Mutants of a three-helix minibinder against TsaB

The target is TsaB, the tRNA (adenosine(37)-N6)-threonylcarbamoyltransferase complex dimerization subunit type 1, from Balneolaceae.

Target sequence: MILAFETATNICSVSFQDDGGEIHEKRTERKGSHSELLFLYVRELMKEHDFSIADLDAVLVSTGPGSYTGLRIAASAVKGMLFGLNVDVYAGNTLAGFAQSAGEGTVHAVINARRKHLYHQKFEVAGELSAVSGSEILELTEIEPMLNPGEKIIGTGIDRLHKDKLEGLEVLETRNISANALIALFNSSSGKQFFKKTTAEELESNYLSSSQVNNTSV

Starting binder: SESYEEEFEKINEKASKLADKTDEALEDDDVDDDELENLLDEVVSVMGFYERRIDEFEDEEEFKELVEEMKKQVKIFSELAKRLIKRLEKN

Structure prediction before any mutation:
């Protein structure tokens, strides 16, 4: 059984995979609500599917880049819920999770950064997800020439790109973002490369050392 | 085992101190964002601990009063978390 959290944007998504492999999600897009909604969704999933936190085989958490406050809320909640337990924790690449959410094709995963920059990583999704670029902080003017018709773009900060540069792209923004994607990626044959195995205690420490987060609200 | 009662006493003491510290920080206009963020981490972690324990004991009649007390604590800490988040968004 797997529980997953995606809170890097205004989306609060919590997903549970049962022993039969079926995935169940609770999801809302609402600013400033992650601390309340995250726990509500965990409670609802536990009651609806008759499991407890101690029964979990793994917890998956999107760890960045992304909304600093949103990412810290998920990490801190996991630290509290897993206190004294030996449940495995996996820290997932937020941009890989976004690309998995976007589905088949060439995907640009982006997150708003300060000044004239976005976090950017390019992926190919053809049954399996593969990174075809590094994760980098790029200027808007560096990203725009990379965008080609027929490709997908998902995440935050897309409204900062010139609209003519988005012609012919499938612009998803945050619509498809889901913790379901973290579970699907984790279960895929090559997807574990986008996760780092850790502990609940170390998970909080990893966020505090990251220099790639922005100051946008949750 | 060294009982869940001893564990809850330690957590309740931590929670009380944390609530006082958080209230003080929220009344101080000069508190930096790093302190507010660290308080938010602690507040949410305490909520997570209580939420798991509520689930573990909710159906046990002998723990009914303890569960209700933990639910009250979660409600208090949820409001503190909202105030911290709102304060961080102003910056």
């Amino acid at each position: 059984m797997i529980l997953a959290f995606e809170t890097a944007t205004n989306i609060c998504s919590v997903s549970f995979q049962d022993d039969g492999g079926e995935i169940h999600e609770k999801r809302t897009e609402r600013k400033g609500s992650h601390s309340e909604l995250l726990f509500l969704y965990v409670r609802e999933l536990m009651k609806e599917h008759d499991f407890s936190i101690a029964d979990l085989d793994a917890v998956l958490v999107s760890t960045g880049p992304g909304s600093y406050t949103g990412l810290r809320i998920a990490a801190s909640a996991v630290k509290g819920m897993l206190f004294g337990l030996n449940v495995d924790v996996y820290a997932g690449n937020t941009l890989a999770g976004f690309a998995q959410s976007a589905g088949e094709g060439t995907v640009h995963a982006v997150i708003n950064a300060r000044r004239k920059h976005l976090y950017h990583q390019k992926f190919e999704v053809a049954g399996e997800l593969s990174a075809v670029s590094g994760s980098e902080i790029l200027e808007l003017t560096e990203i725009e020439p990379m965008l080609n018709p027929g490709e997908k773009i998902i995440g935050t900060g897309i409204d900062r790109l010139h609209k003519d540069k988005l012609e012919g792209l499938e612009v998803l923004e945050t619509r498809n973002i889901s913790a379901n994607a973290l579970i699907a990626l984790f279960n895929s044959s090559s997807g574990k490369q986008f996760f780092k195995k850790t502990t609940a205690e170390e998970l909080e420490s990893n966020y505090l050392s990251s220099s790639q987060v922005n100051n946008t609200s949750v | 085992s060294e009982s869940y009662e001893e564990e809850f006493e330690k957590i309740n003491e931590k929670a009380s101190k944390l609530a006082d510290k958080t209230d003080e920080a929220l009344e101080d206009d000069d508190v930096d964002d790093d302190e507010l963020e660290n308080l938010l981490d602690e507040v949410v972690s305490v909520m997570g601990f209580y939420e798991r324990r509520i689930d573990e004991f909710e159906d046990e009649e002998e723990f009914k009063e303890l569960v209700e007390e933990m639910k009250k604590q979660v409600k208090i800490f949820s409001e503190l978390a909202k105030r911290l988040i709102k304060r961080l968004e102003k910056n």

Every structure and every binding outcome below is computed from modeled complexes of binder and target; nothing here has been measured.

1. The first mutant changes helix 2 of the starting design, the best design so far: valine 44 to isoleucine, glutamate 51 to aspartate and arginine 52 to threonine. As a variant of that design, it is predicted to be a weaker binder of the target, so the mutations are dropped. Ile44 keeps target Phe39, Ser76 and Ala77 but loses Ile73. Glu51 has a salt bridge with target Arg43; Asp51 contacts the same arginine only through packing and a backbone hydrogen bond. Arg52 hydrogen-bonds to the backbone of target Met81 and Phe83, which Thr52 does not, though it still packs against Met46, Ile53 and Met81. The lost polar contacts probably contribute, but the mutations are not separated.

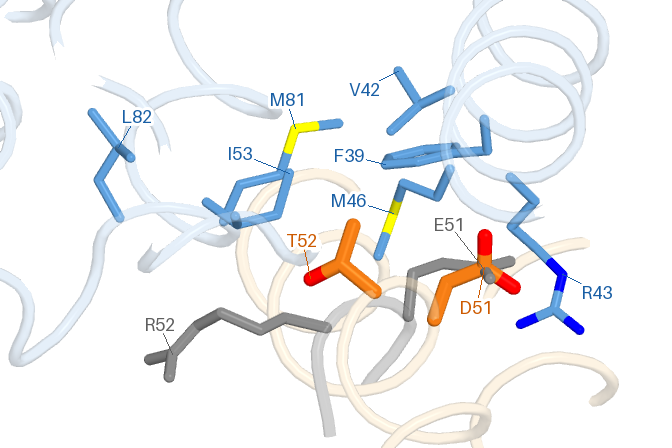
Arginine 52 to threonine and glutamate 51 to aspartate, with the old side chains gray, the new ones orange and target residues including Arg43, Ile53 and Met81 blue. In every panel, a dashed line is a polar contact in that particular model; the text counts only contacts that most of the models share.

2. The next mutant carries leucine 40 to phenylalanine, aspartate 41 to phenylalanine and glutamate 58 to aspartate, all in helix 2. Of the two, the best design so far and this mutant, the better binder by prediction is the best design so far, by a large margin, and it stays in place. Phe40 gains packing on target Phe39, Ile73, Ser76 and Ala77, where Leu40 makes only slight contact with Thr69 and Ile73. Asp41 has a salt bridge with target Arg72 and a hydrogen bond to Ser76; Phe41 lies against Lys79, Gly80 and Phe83 instead. Asp58 loses the salt bridge to Lys47, and the whole binder sits differently. A likely factor is that an uncharged ring cannot pair with Arg72.

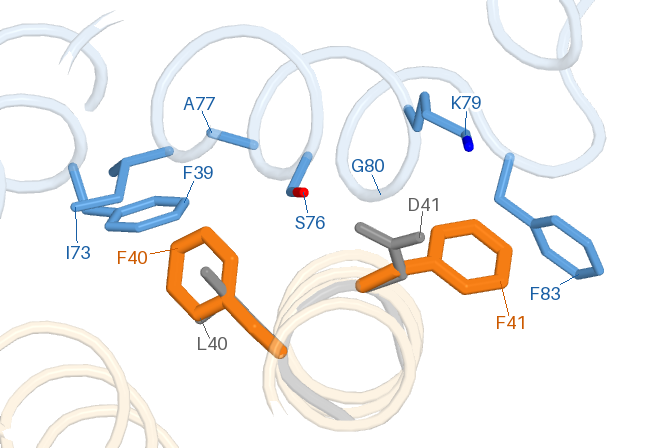
Aspartate 41 to phenylalanine and leucine 40 to phenylalanine, with the old binder laid onto the new pose, near target Phe39, Ile73, Lys79 and Phe83.

3. This mutant combines aspartate 41 to methionine and arginine 52 to phenylalanine in helix 2 with lysine 82 to isoleucine in helix 3. Binding-wise, it is predicted to be severely impaired, and the best design so far is unchanged. Met41 packs on target Arg72, Ile73 and Ser76 but has no salt bridge. Phe52 covers Phe39, Val42, Met46, Ile53 and Met81, yet gives up the hydrogen bonds of Arg52 to the target backbone. Ile82 still touches Glu36 without the salt bridge of Lys82. Again, the missing charge opposite Arg72 may matter most, though the three mutations arrive together.

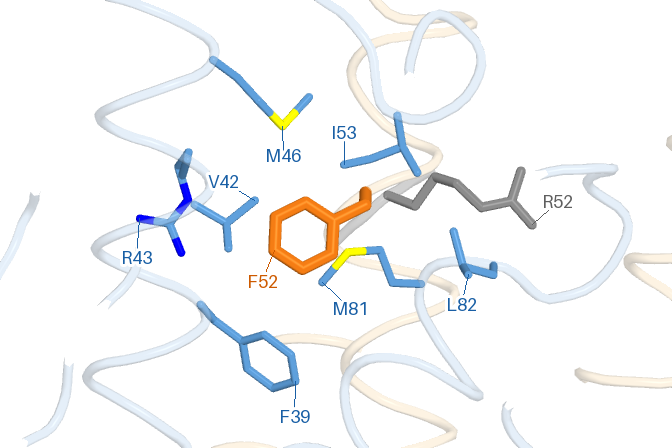
Arginine 52 to phenylalanine beside target Phe39, Met46, Ile53 and Met81.

4. Here the mutations are aspartate 41 to glutamate and glutamate 58 to tryptophan in helix 2, and isoleucine 85 to histidine in helix 3. As a variant of the best design so far, this mutant is predicted to be a much weaker binder of the target, and it is set aside. Glu41 keeps the salt bridge with target Arg72 but not the hydrogen bond to Ser76, and it remains close to the like-charged Glu204. Trp58 has no steady contact in place of the salt bridge to Lys47, and His85 packs on Gly32 rather than Ile73. These modest changes do not fully explain so large a drop.

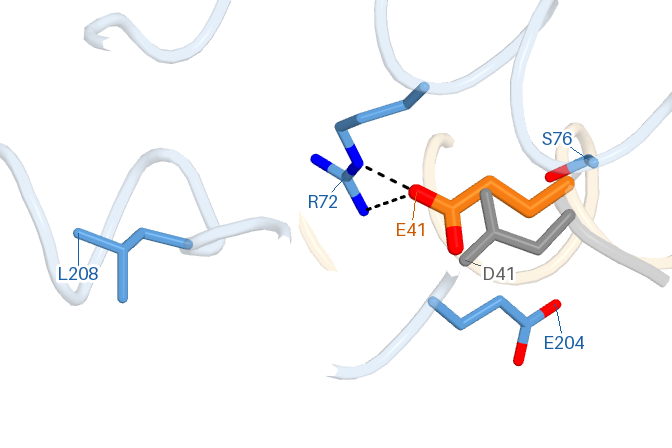
Aspartate 41 to glutamate near target Arg72, Ser76 and Glu204.

5. Three helix 2 mutations follow: glycine 48 to tyrosine, glutamate 51 to aspartate and glutamate 58 to alanine. Of the two, the best design so far and this mutant, the predicted better binder is clearly the best design so far, which is retained. Gly48 sits close to target Phe39, Ala77, Gly80 and Met81. Tyr48 packs on all four and hydrogen-bonds to the backbone of Phe39, while Asp51 keeps its salt bridge with Arg43. Elsewhere, Val44 loses Phe39 and Ile73, Arg52 loses Met81, and Ala58 no longer reaches Lys47. The large ring at 48 probably crowds its neighbors out of their places.

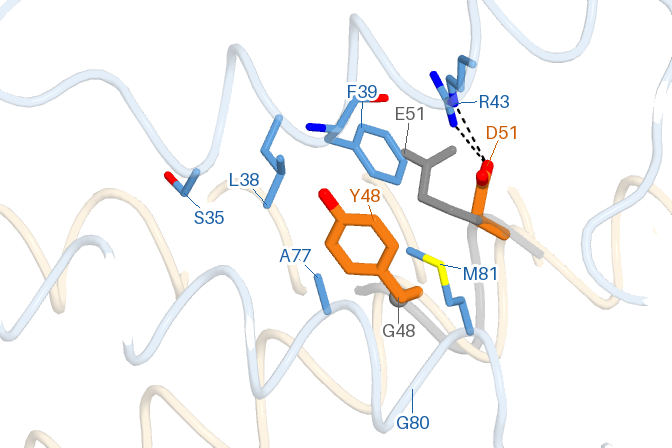
Glycine 48 to tyrosine and glutamate 51 to aspartate near target Phe39, Arg43, Ala77 and Gly80.

6. Another helix 2 set is glycine 48 to proline, aspartate 55 to threonine and glutamate 58 to phenylalanine. Binding-wise, the mutant is predicted to be severely impaired, and it is not carried forward. In the best design so far, Gly48 lies near target Phe39 and Gly80, Asp55 packs on Met46, and Glu58 has a salt bridge with Lys47. For the mutant, the model settles on no reliable placement, so new contacts cannot be read. Proline fits poorly in the middle of a helix, which is a plausible cause.

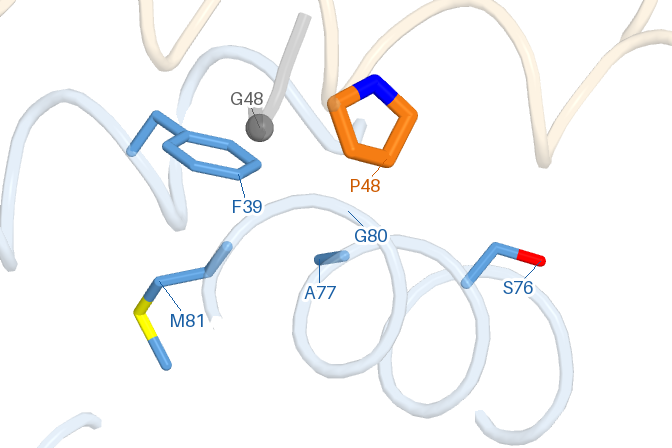
Glycine 48 to proline near target Phe39, Ser76, Ala77, Gly80 and Met81.

7. The next mutations are glutamate 7 to glutamine in helix 1, with arginine 52 to threonine and aspartate 55 to threonine in helix 2. As a variant of the best design so far, this mutant is predicted to be a stronger binder of the target, and it becomes the best design so far. Gln7 now packs on target Gly84, where Glu7 has no steady contact. Thr52 packs on Met46, Ile53 and Met81, and Thr55 reaches Arg43 and Lys47 as well as Met46. The pose shifts: Lys10 and Ile11 meet Phe83, and Glu37 gains a salt bridge with Arg72, while Lys82 loses Glu36 and Ile85 loses Ile73. The gains presumably outweigh the losses, but no single mutation can claim them.

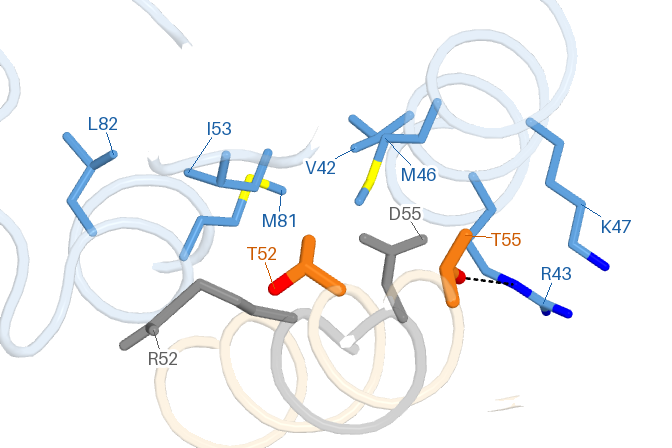
Arginine 52 to threonine and aspartate 55 to threonine near target Arg43, Met46, Lys47 and Ile53.

8. Now glutamate 37 becomes aspartate, threonine 52 aspartate and arginine 53 leucine, all in helix 2. Of the two, the best design so far and this mutant, the better binder by prediction is the best design so far, by a wide margin; it stands. There, Glu37 has a salt bridge with target Arg72, Thr52 packs on Met46, Ile53 and Met81, and Arg53 hydrogen-bonds to the backbone of Met81 and Phe83. The mutant has no dependable modeled pose. Leucine's side chain cannot form hydrogen bonds, so losing Arg53 may be part of the problem.

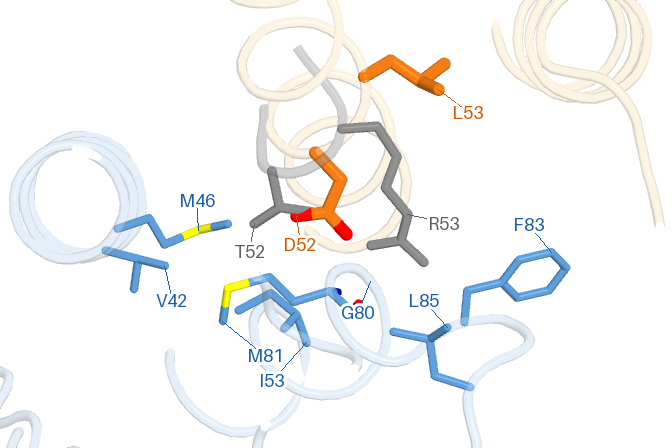
Threonine 52 to aspartate and arginine 53 to leucine near target Met46, Ile53, Met81 and Phe83.

9. This mutant has lysine 10 to phenylalanine in helix 1, and glutamate 37 to aspartate and serine 45 to asparagine in helix 2. Binding-wise, it is predicted to be about unchanged, and the best design so far is kept. Phe10 packs on target Phe83 just as Lys10 does. Asp37 hardly reaches Arg72, and Asn45 only grazes Ser76, Lys79 and Gly80, losing the hydrogen bond of Ser45 to the backbone of Gly80. These losses appear tolerable, perhaps because Asp41 still supplies a negative charge for Arg72.

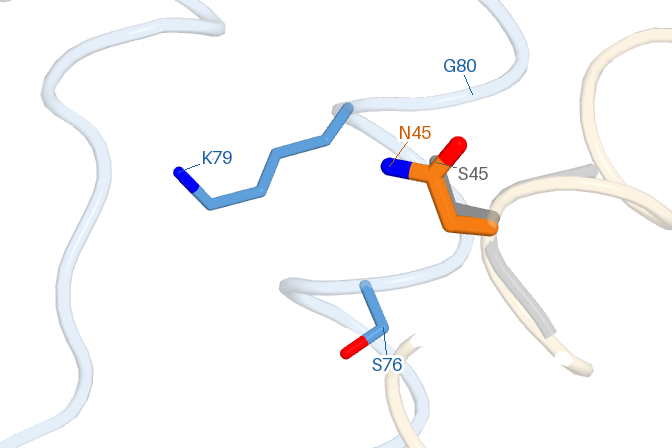
Serine 45 to asparagine near target Ser76, Lys79 and Gly80.

10. Helix 2 next takes asparagine 38 to aspartate, methionine 47 to serine and glutamate 58 to serine. As a variant of the best design so far, this mutant is predicted to be a roughly equal binder of the target, and it is not adopted. Asp38 replaces a hydrogen bond to target Arg72 with a salt bridge. Ser47 still packs on Phe39, while Ser58 makes little contact with Lys47. Lys82 regains its salt bridge with Glu36, and Thr55 loses Arg43. The added charge pairs may offset the one lost at 58.

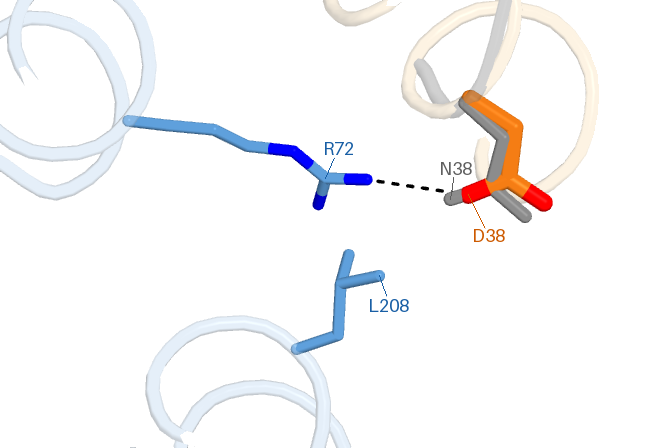
Asparagine 38 to aspartate near target Arg72 and Leu208.

11. Glutamate 37 to leucine, aspartate 41 to serine and arginine 53 to tyrosine are the next helix 2 mutations. Of the two, the best design so far and this mutant, the better predicted binder is the best design so far, by a large margin, and it remains. Leu37 packs on target Tyr68 and Arg72, and Ser41 hydrogen-bonds to Arg72, Ser76 and Glu204, but both salt bridges to Arg72 are gone. Tyr53 has no steady contact in place of the backbone hydrogen bonds of Arg53. Gln7 and Lys10 also lose their packing. Removing both acids that face Arg72 is a likely contributor.

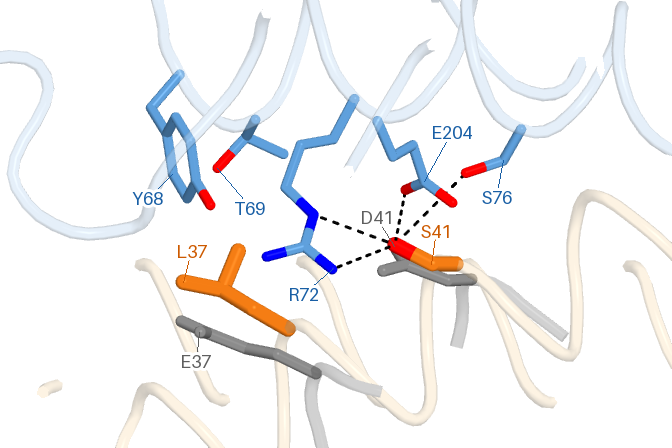
Aspartate 41 to serine and glutamate 37 to leucine near target Tyr68, Arg72, Ser76 and Glu204.

12. This mutant joins valine 44 to isoleucine and glycine 48 to alanine in helix 2 with alanine 81 to glutamate in helix 3. Binding-wise, it is predicted to be improved, and it becomes the best design so far. Ile44 packs on target Ile73, Ser76 and Ala77, trading Phe39 for Ile73. Ala48 packs on Phe39, Ala77 and Gly80, and Glu81 hydrogen-bonds to Ser35, where Ala81 touches nothing steadily. Asn38 loses its hydrogen bond to Arg72, and Glu51 its salt bridge with Arg43. The new contacts may together outweigh these losses; their shares are unknown.

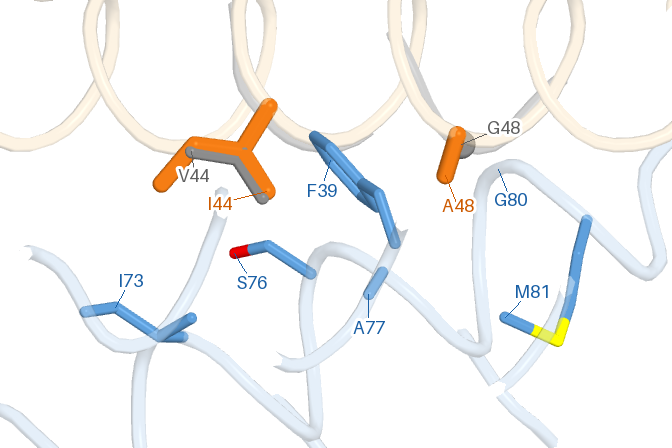
Valine 44 to isoleucine and glycine 48 to alanine near target Phe39, Ile73, Ala77 and Gly80.

13. Lysine 10 to glutamate in helix 1, glutamate 37 to leucine in helix 2 and glutamate 81 to arginine in helix 3 come next. As a variant of the best design so far, this mutant is predicted to be an about equally effective binder of the target, so nothing is carried forward. Glu10 still packs on target Phe83. Leu37 hardly touches Arg72, losing a salt bridge and a backbone hydrogen bond. Arg81 keeps the hydrogen bond to Ser35 and adds a salt bridge with Glu36, an opposite-charge pairing that may compensate.

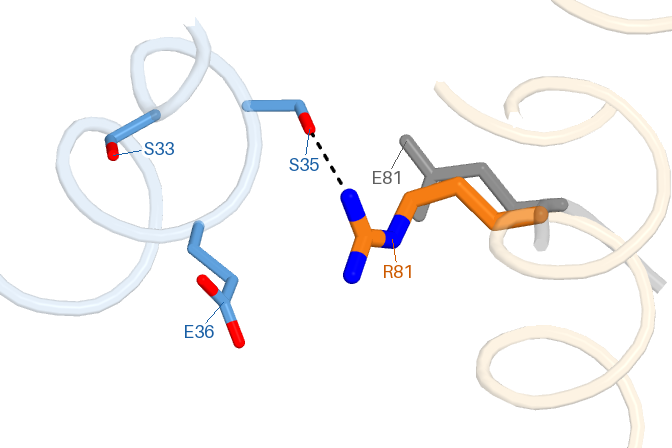
Glutamate 81 to arginine near target Ser33, Ser35 and Glu36.

14. In helix 2, serine 45 becomes alanine, alanine 48 glycine and glutamate 56 aspartate. Of the two, the best design so far and this mutant, the predicted better binder is neither, and the best design so far stays. Ala45 loses the hydrogen bond to the backbone of target Ser76, and Gly48 loses the packing of Ala48. Asp56 hydrogen-bonds to Ser52, which Glu56 only packs against. Glu51 also recovers its salt bridge with Arg43, which may balance the losses.

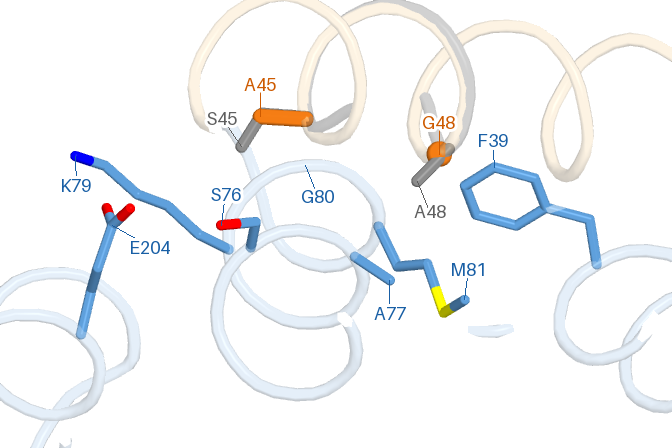
Alanine 48 to glycine and serine 45 to alanine near target Phe39, Ser76, Ala77 and Gly80.

15. The last mutant carries glutamine 7 to alanine in helix 1, and phenylalanine 49 to methionine and glutamate 56 to leucine in helix 2. Binding-wise, it is predicted to be impaired, and it is not kept. Ala7 loses target Gly84, and Leu56 barely meets Ser52. Met49 still packs on Phe83 and adds Gly80, but it lacks an aromatic ring to set against Phe83. Glu2 loses its backbone pairing with Gly84, and Lys10 its packing on Phe83. The weakened contact around Gly84 and Phe83 is a reasonable suspect, without isolating any mutation.

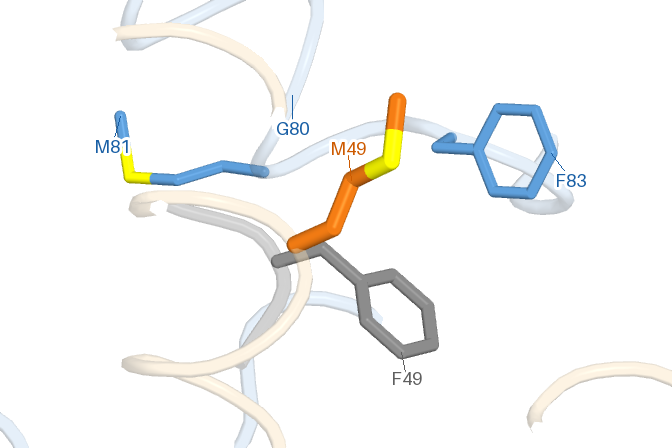
Phenylalanine 49 to methionine near target Gly80, Met81 and Phe83.

The overall best is the mutant of paragraph 12, which combines glutamine 7, isoleucine 44, alanine 48, threonine 52, threonine 55 and glutamate 81. It is predicted to bind better than the starting design.

Final binder: SESYEEQFEKINEKASKLADKTDEALEDDDVDDDELENLLDEVISVMAFYETRITEFEDEEEFKELVEEMKKQVKIFSELEKRLIKRLEKN

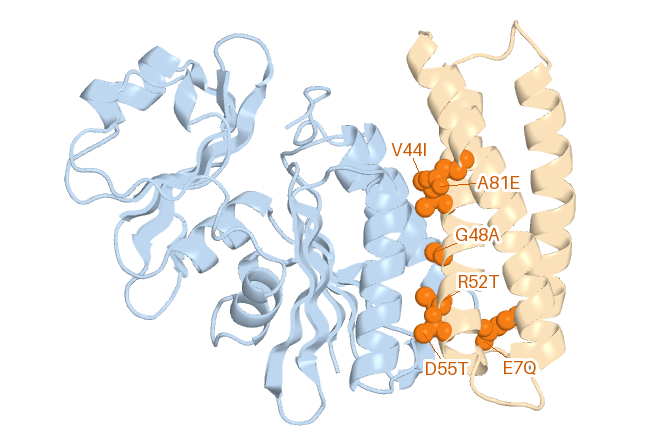
The whole final complex, with the target pale blue, the binder pale orange and the side chains that differ from the start shown as orange spheres.

What this target wants, according to the predictions, is a binder whose helix 2 carries most of the interface. Position 41 should be aspartate, facing target Arg72 and Ser76: phenylalanine, methionine, glutamate and serine all appear only in much weaker mutants, though never alone. Positions 37 and 38 are more forgiving while Asp41 is present. Position 44 suits a branched nonpolar side chain against Ile73, Ser76 and Ala77. Position 48 needs to be small, glycine or alanine; tyrosine and proline are best avoided. The predictions favor phenylalanine at 49 against Phe83, and arginine at 53 for hydrogen bonds to the target backbone, each with the doubt that comes from combined mutations. Threonine serves well at 52 and 55, near Met46. At 58, glutamate pairs with Lys47, yet serine is tolerated. At the edges, position 10 accepts lysine, phenylalanine or glutamate beside Phe83, and position 81 favors a polar side chain that reaches Ser35. Above all, the predictions warn against trading Asp41 for extra nonpolar packing.